Interviewer: The target is an HTH gntR-type domain-containing protein from Prauserella: MAETEDKAVASQRVADDLRARIESGEFKVGDALPTRRDLAAEYGVAPNTATVAVRLLQDVGLVTIQRNAKARVRDRSADVDTSALLRATGEEVSALKVELAQAAERLAEVEKTLAELARRTTP

The starting minibinder is: SAAAAAEDDDGLSEEQIEAIMTAQRIMIIYMTVFPNMSKAEQFREGRRKAREYAGEEGAEAFEDLFRDNQ

This is the structural model for those sequences.
């Protein structure tokens, strides 16, 4: 997905740029982002592409969206340490992948043993 | 009349936003999973699937999203 800038879909490119502008301080906590129509004009995309971009920002917790209101930069000061949580969650995913691989190996060994036992019980 | 002027996010309901997100997912599937399909085929088949899953709003969203990635 993040190979070259031209390979990212348009909505992700818009979301990434908006995130950088938020992180740089251009938009402060509580600030409204431009409307999806204004964002579409700014980035040269359809309004639906801007809608997806803003929703992607909401999904990662950078903005809030309410009906009949502009998206606003979210106050994250009360959140759990997101970096530590993300790292711990990533470690849990990695550990689960290892456990799954080990379970698959054990299953293969059981299947091999069953095949061997079946061969012994057939004259 | 004047009540509609307060909708800065164009008054999209959660259902409308989900239709748009569904169209986005379908577009990504056709662009990444079916690389041998022509752009014209991806457009037609993706739009048909977006309509199937998310109605005319999904199909319209698919058209916009797909064209922004050409």
């Amino acid at each position: 997905m993040a190979e070259t800038e031209d390979k990212a879909v348009a909505s992700q490119r818009v979301a990434d740029d908006l995130r950088a502008r938020i992180e740089s301080g251009e938009f402060k906590v509580g600030d409204a982002l431009p409307t999806r129509r204004d964002l579409a004009a700014e980035y040269g995309v359809a309004p639906n592409t801007a809608t997806v971009a803003v929703r992607l920002l909401q999904d990662v917790g950078l903005v809030t969206i309410q009906r009949n209101a502009k998206a606003r930069v979210r106050d994250r000061s009360a959140d759990v340490d997101t970096s530590a949580l993300l790292r711990a969650t990533g470690e849990e995913v990695s550990a689960l992948k290892v456990e799954l691989a080990q379970a698959a190996e054990r299953l293969a060994e059981v299947e091999k043993t069953l095949a061997e036992l079946a061969r012994r019980t057939t004259p | 009349s004047a009540a509609a002027a307060a909708e800065d996010d164009d008054g999209l309901s959660e259902e409308q936003i989900e239709a748009i997100m569904t169209a986005q997912r379908i577009m990504i599937i056709y662009m990444t999973v079916f690389p041998n399909m022509s752009k014209a085929e991806q457009f037609r088949e993706g739009r048909r699937k977006a309509r199937e899953y998310a109605g005319e709003e999904g199909a319209e969203a698919f058209e916009d999203l797909f064209r922004d990635n050409q």

Designer: Every structure and outcome here is a computed prediction, not a laboratory measurement.

Interviewer: What do E7N and D8M do in the binder's N-terminal loop?

Designer: They are predicted to be deleterious. Position 7 has no stable contact either way, and M8 loses the aspartate's faint contact with target N68, A69 and K70. Removing negative charge near a basic surface may matter, but the contacts explain little.

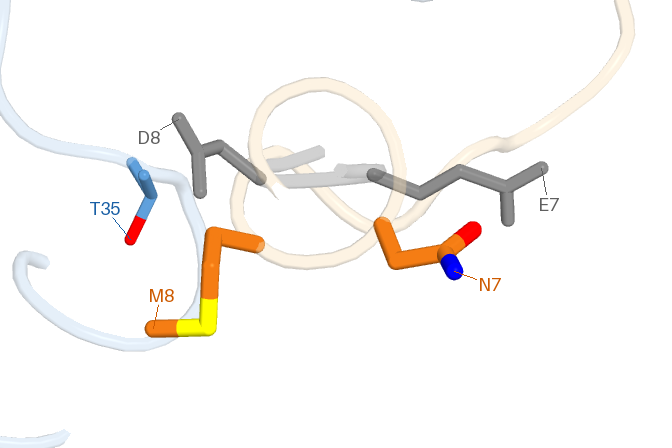
Binder E7N and D8M near target T35, with old side chains gray, new ones orange and target residues blue. Throughout, dashed lines are the polar contacts of just the one model drawn; the text goes by what most predictions agree on, which may be fewer bonds.

Interviewer: What about E18G in helix 1 with D68I in helix 3?

Designer: That mutant ranks far worse and cannot be placed reliably. It removes E18's salt bridge to target R55, and D68's hydrogen bonds to target T49 and the A46 backbone. Neither new residue can replace those bonds, so either could be responsible.

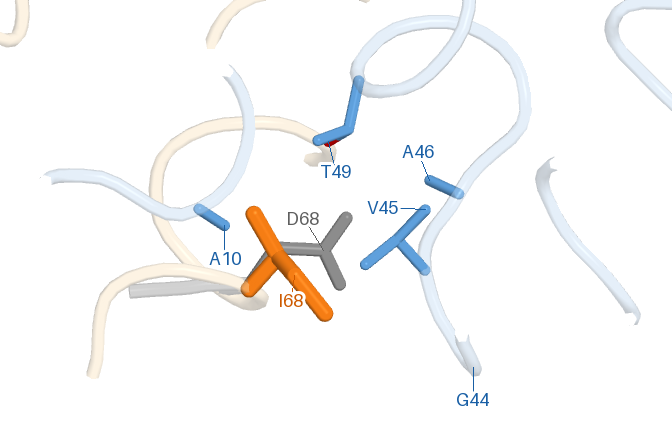
Binder D68I with target V45, A46 and T49.

Interviewer: And D64H with L65N, both in helix 3?

Designer: A large predicted loss, with no dependable pose. Originally D64 hydrogen-bonds to target N48, while L65 rests against target N48, T49 and V52. A polar asparagine probably suits that patch poorly, though the histidine may contribute.

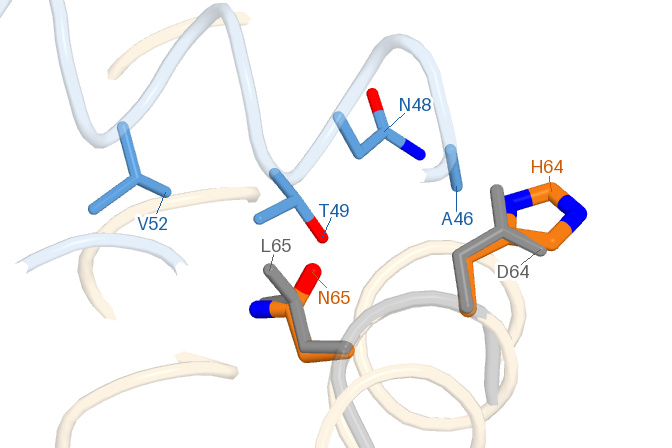
Binder D64H and L65N with target A46, N48, T49 and V52.

Interviewer: How does L12D, in the loop, fare with D68T?

Designer: It ranks far worse. D12 trades packing against target R36 for a salt bridge and hydrogen-bonds to target T51, while T68 keeps the aspartate's hydrogen bonds. Binder E14 loses its salt bridge to target R55, but the contacts hardly explain so large a drop.

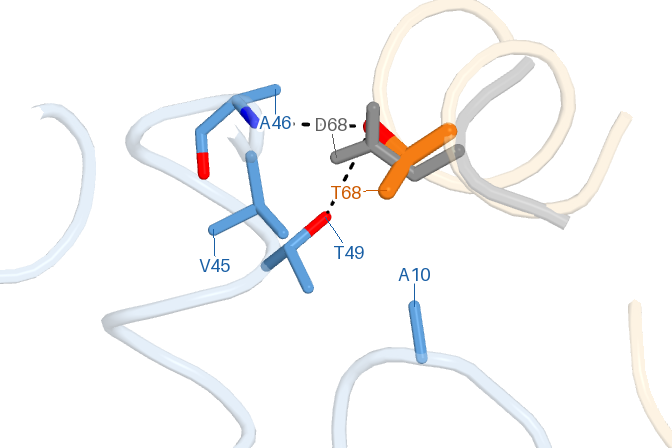
Binder D68T with target A10, V45, A46 and T49.

Interviewer: Suppose aspartates become amides, with D8N and D64N?

Designer: The pair is predicted to be deleterious. N8 only grazes the target, and N64 still touches target A46 and hydrogen-bonds to target N48. With contacts so similar, the lost charge is a plausible cause.

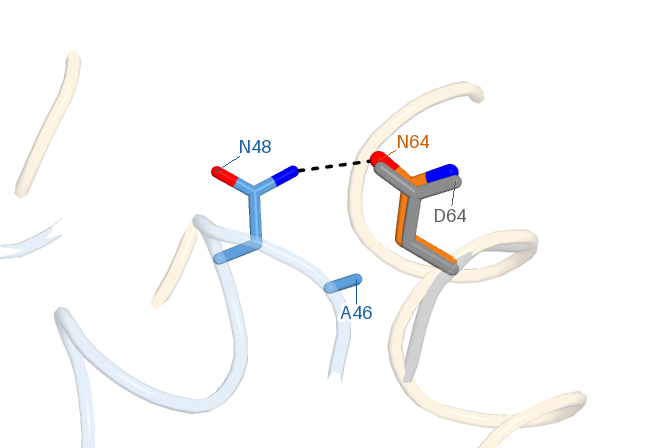
Binder D64N with target A46 and N48.

Interviewer: And D9N in the loop with E60Q in helix 3?

Designer: Those are predicted to be neutral and are not kept. Position 9 moves from brushing target R36 to lying against target I65, and position 60 stays marginal. Apparently not every negative charge matters equally.

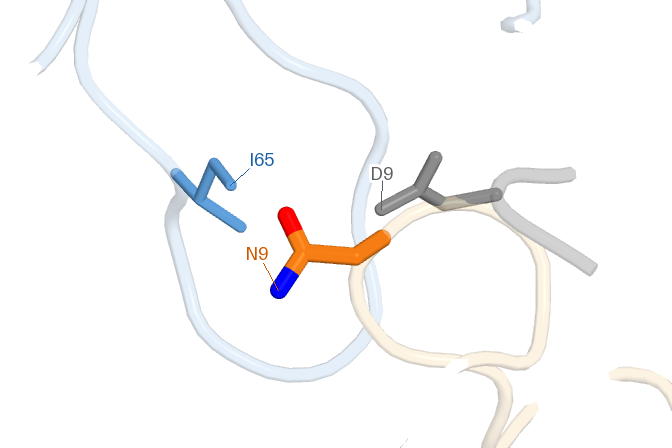
Binder D9N with target I65.

Interviewer: What happens with L12A and D64M?

Designer: The mutant ranks far worse. Alanine no longer reaches target R36, and methionine touches target N48 without hydrogen-bonding to it. Binder D10 and E14 also lose contacts. Either substitution could drive the loss.

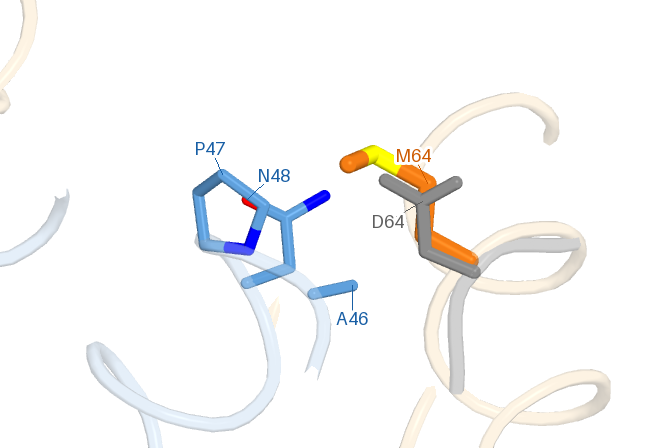
Binder D64M with target A46, P47 and N48.

Interviewer: How about Q24N, I28H and T32I along helix 1?

Designer: Together they give a predicted loss. N24 still meets target V52 but drops the hydrogen bond to target S11, probably because it is shorter. H28 sits more firmly against target V9, and position 32 makes no lasting contact.

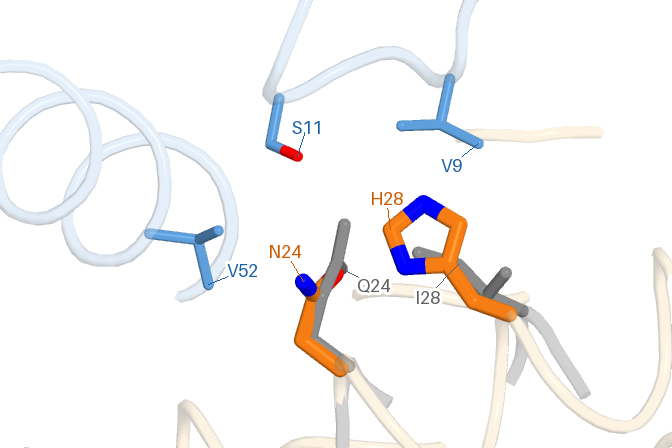
Binder Q24N and I28H with target V9, S11 and V52.

Interviewer: What does E18K do alone?

Designer: It ranks worse. Both E18's and E14's salt bridges to target R55 disappear, and the lysine finds no stable partner. A positive charge seems unwelcome beside that arginine.

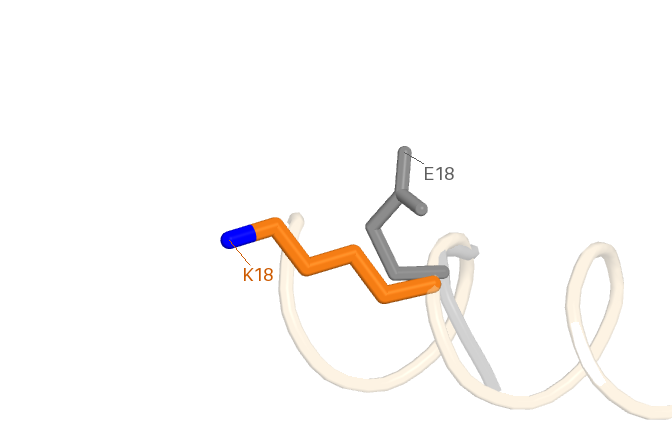
Binder E18K, with no target residue close enough to draw.

Interviewer: And D68L alone?

Designer: It is predicted to be strongly deleterious, leaving the binder without a reliable placement. Leucine resembles aspartate in shape, but its side chain cannot hydrogen-bond to target T49 or the A46 backbone. That suggests D68 is a polar anchor.

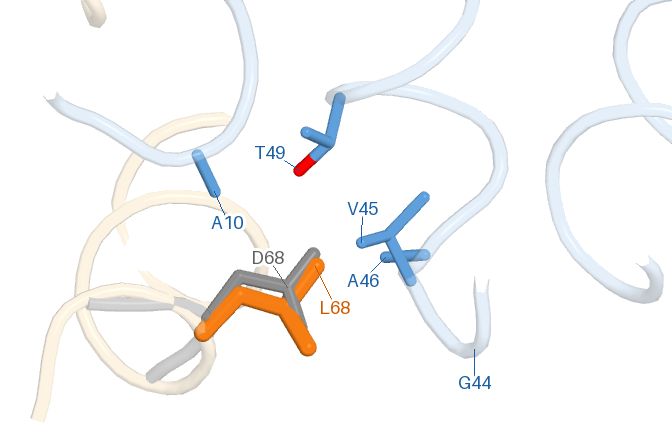
Binder D68L with target V45, A46 and T49.

Interviewer: What about G11L in the loop?

Designer: A predicted gain makes this the best design so far. Glycine only skims target N68, whereas leucine packs against it, probably burying more surface. Binder D9 also gains a backbone hydrogen bond to target R36, although binder D10 stops packing there.

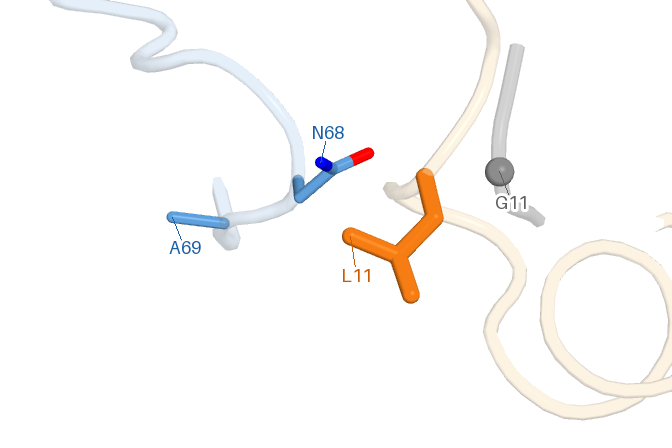
Binder G11L with target N68 and A69.

Interviewer: And D10L, next door?

Designer: That ranks worse than G11L alone. D10 lies against target T35, while the leucine has no stable contact, and binder D9's new hydrogen bond vanishes. The aspartate may help position the loop.

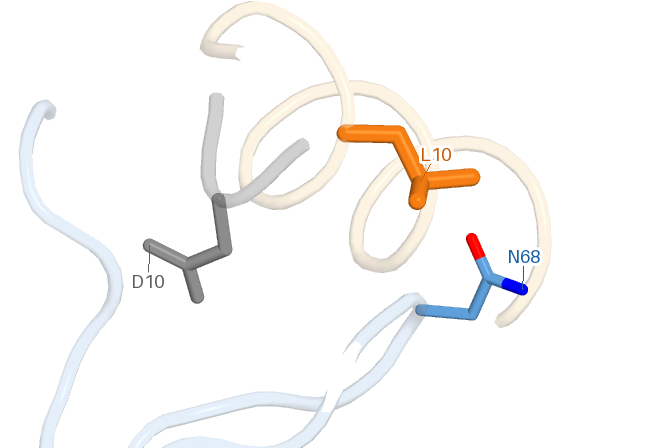
Binder D10L with target N68.

Interviewer: How do L12Y in the loop and Q16M in helix 1 fare?

Designer: They are predicted to be beneficial, and both carry forward. Tyrosine keeps leucine's contacts with target R36 and T51, reaches target V54, I65 and K70, and forms a main-chain hydrogen bond with target N68. M16 lies against target R36, where glutamine had no lasting contact. The broader packing apparently outweighs losing binder E18's salt bridge, though neither substitution is isolated.

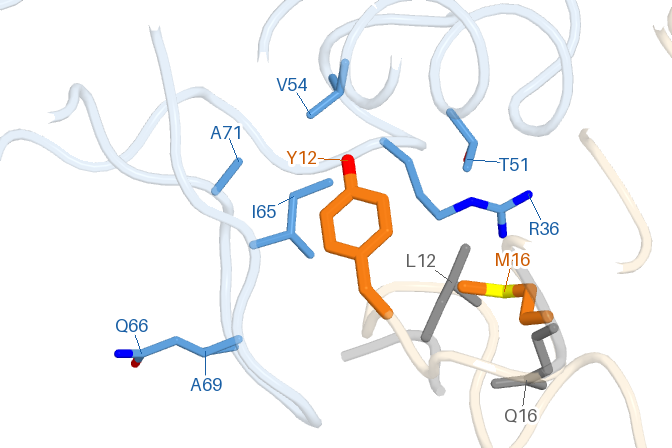
Binder L12Y and Q16M with target R36, T51, V54 and I65.

Interviewer: What about M16Q and V33F in helix 1, with N69M in helix 3?

Designer: The predicted loss is large. Q16 only brushes target R36, and F33 scarcely reaches target L100 and A104. M69 still touches target V9 but loses the hydrogen bond to the target's A10 backbone. The changes at 16 and 69 are both plausible causes.

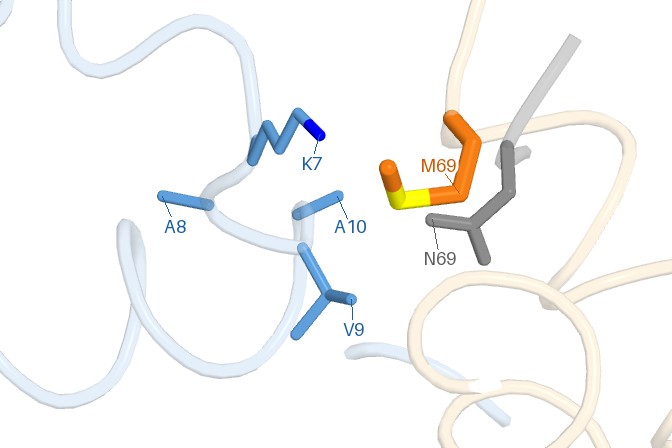
Binder N69M with target V9 and A10.

Interviewer: And the loop substitutions A5N, D9P and N36H?

Designer: This mutant ranks better and becomes the best design so far. Positions 5 and 36 stay off the interface. P9 gives up a salt bridge to target R37 but keeps the backbone hydrogen bond to target R36. Binder D10 gains a main-chain bond to that same R36, and binder L11 reaches target K70. Proline may stiffen the loop helpfully, but its effect is not isolated.

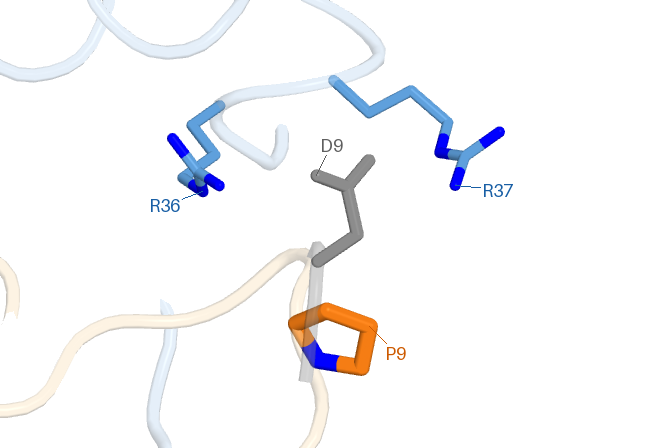
Binder D9P with target R36 and R37.

Interviewer: What comes of I29L in helix 1, F34L just beyond it, and N69T?

Designer: The ranking is essentially unchanged, so they are not kept. The binder loses a faint contact with target L100 and its packing against target L107 and V9. Threonine preserves the hydrogen bond to the target's A10 backbone, which may be what matters most at 69.

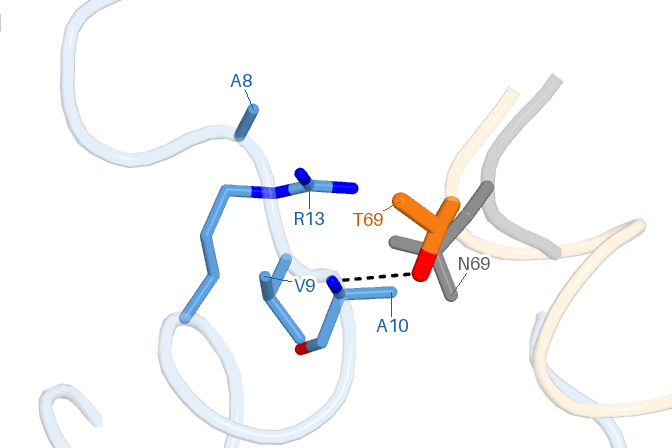
Binder N69T with target V9, A10 and R13.

Interviewer: And L11E, Q24R and D68N?

Designer: They are predicted to be strongly deleterious, with no trustworthy pose. They alter L11's packing against target N68, A69 and K70, Q24's bond to target S11, and D68's bonds to target A46 and T49. Their contributions cannot be separated.

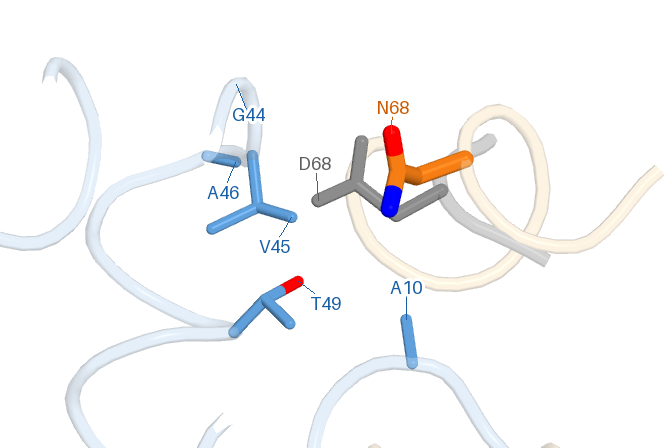
Binder D68N with target V45, A46 and T49.

Interviewer: Which design is best overall?

Designer: The one carrying A5N, D9P, G11L, L12Y, Q16M and N36H, which ranks far better than the start and has a confidently predicted interface: SAAANAEDPDLYSEEMIEAIMTAQRIMIIYMTVFPHMSKAEQFREGRRKAREYAGEEGAEAFEDLFRDNQ

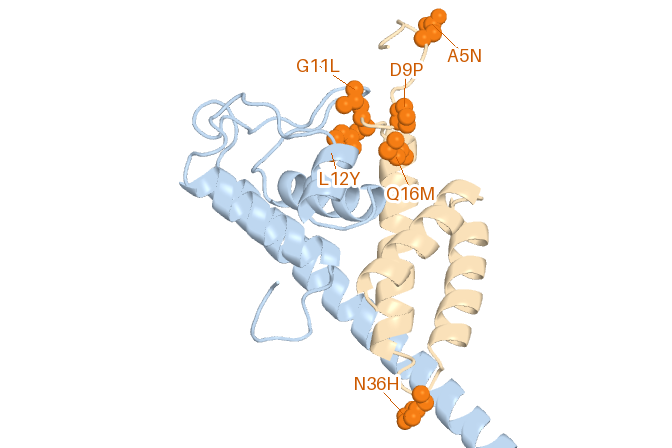
The final complex, with the target pale blue, the binder pale orange and side chains that differ from the start as orange spheres.

Interviewer: What does this target want from a binder?

Designer: The predictions favor polar anchors around a hydrophobic middle. The clearest anchor is aspartate at binder position 68, facing target T49 and the A46 backbone. Combined mutants also support D64 for target N48, Q24 for target S11, and a small hydrogen-bonding side chain at 69 for target A10. Between them, binder I17, I20, M21 and L65 cover the target helix from N48 to R55.

In and just after the loop, the predictions favor leucine at 11 and aspartate at 10, along with proline at 9, tyrosine at 12 and methionine at 16, which together engage the surface around target R36, I65 and N68. They disfavor hydrophobic replacements for the polar anchors, lysine at 18 near target R55, and combinations that shrink position 12 or make position 65 polar.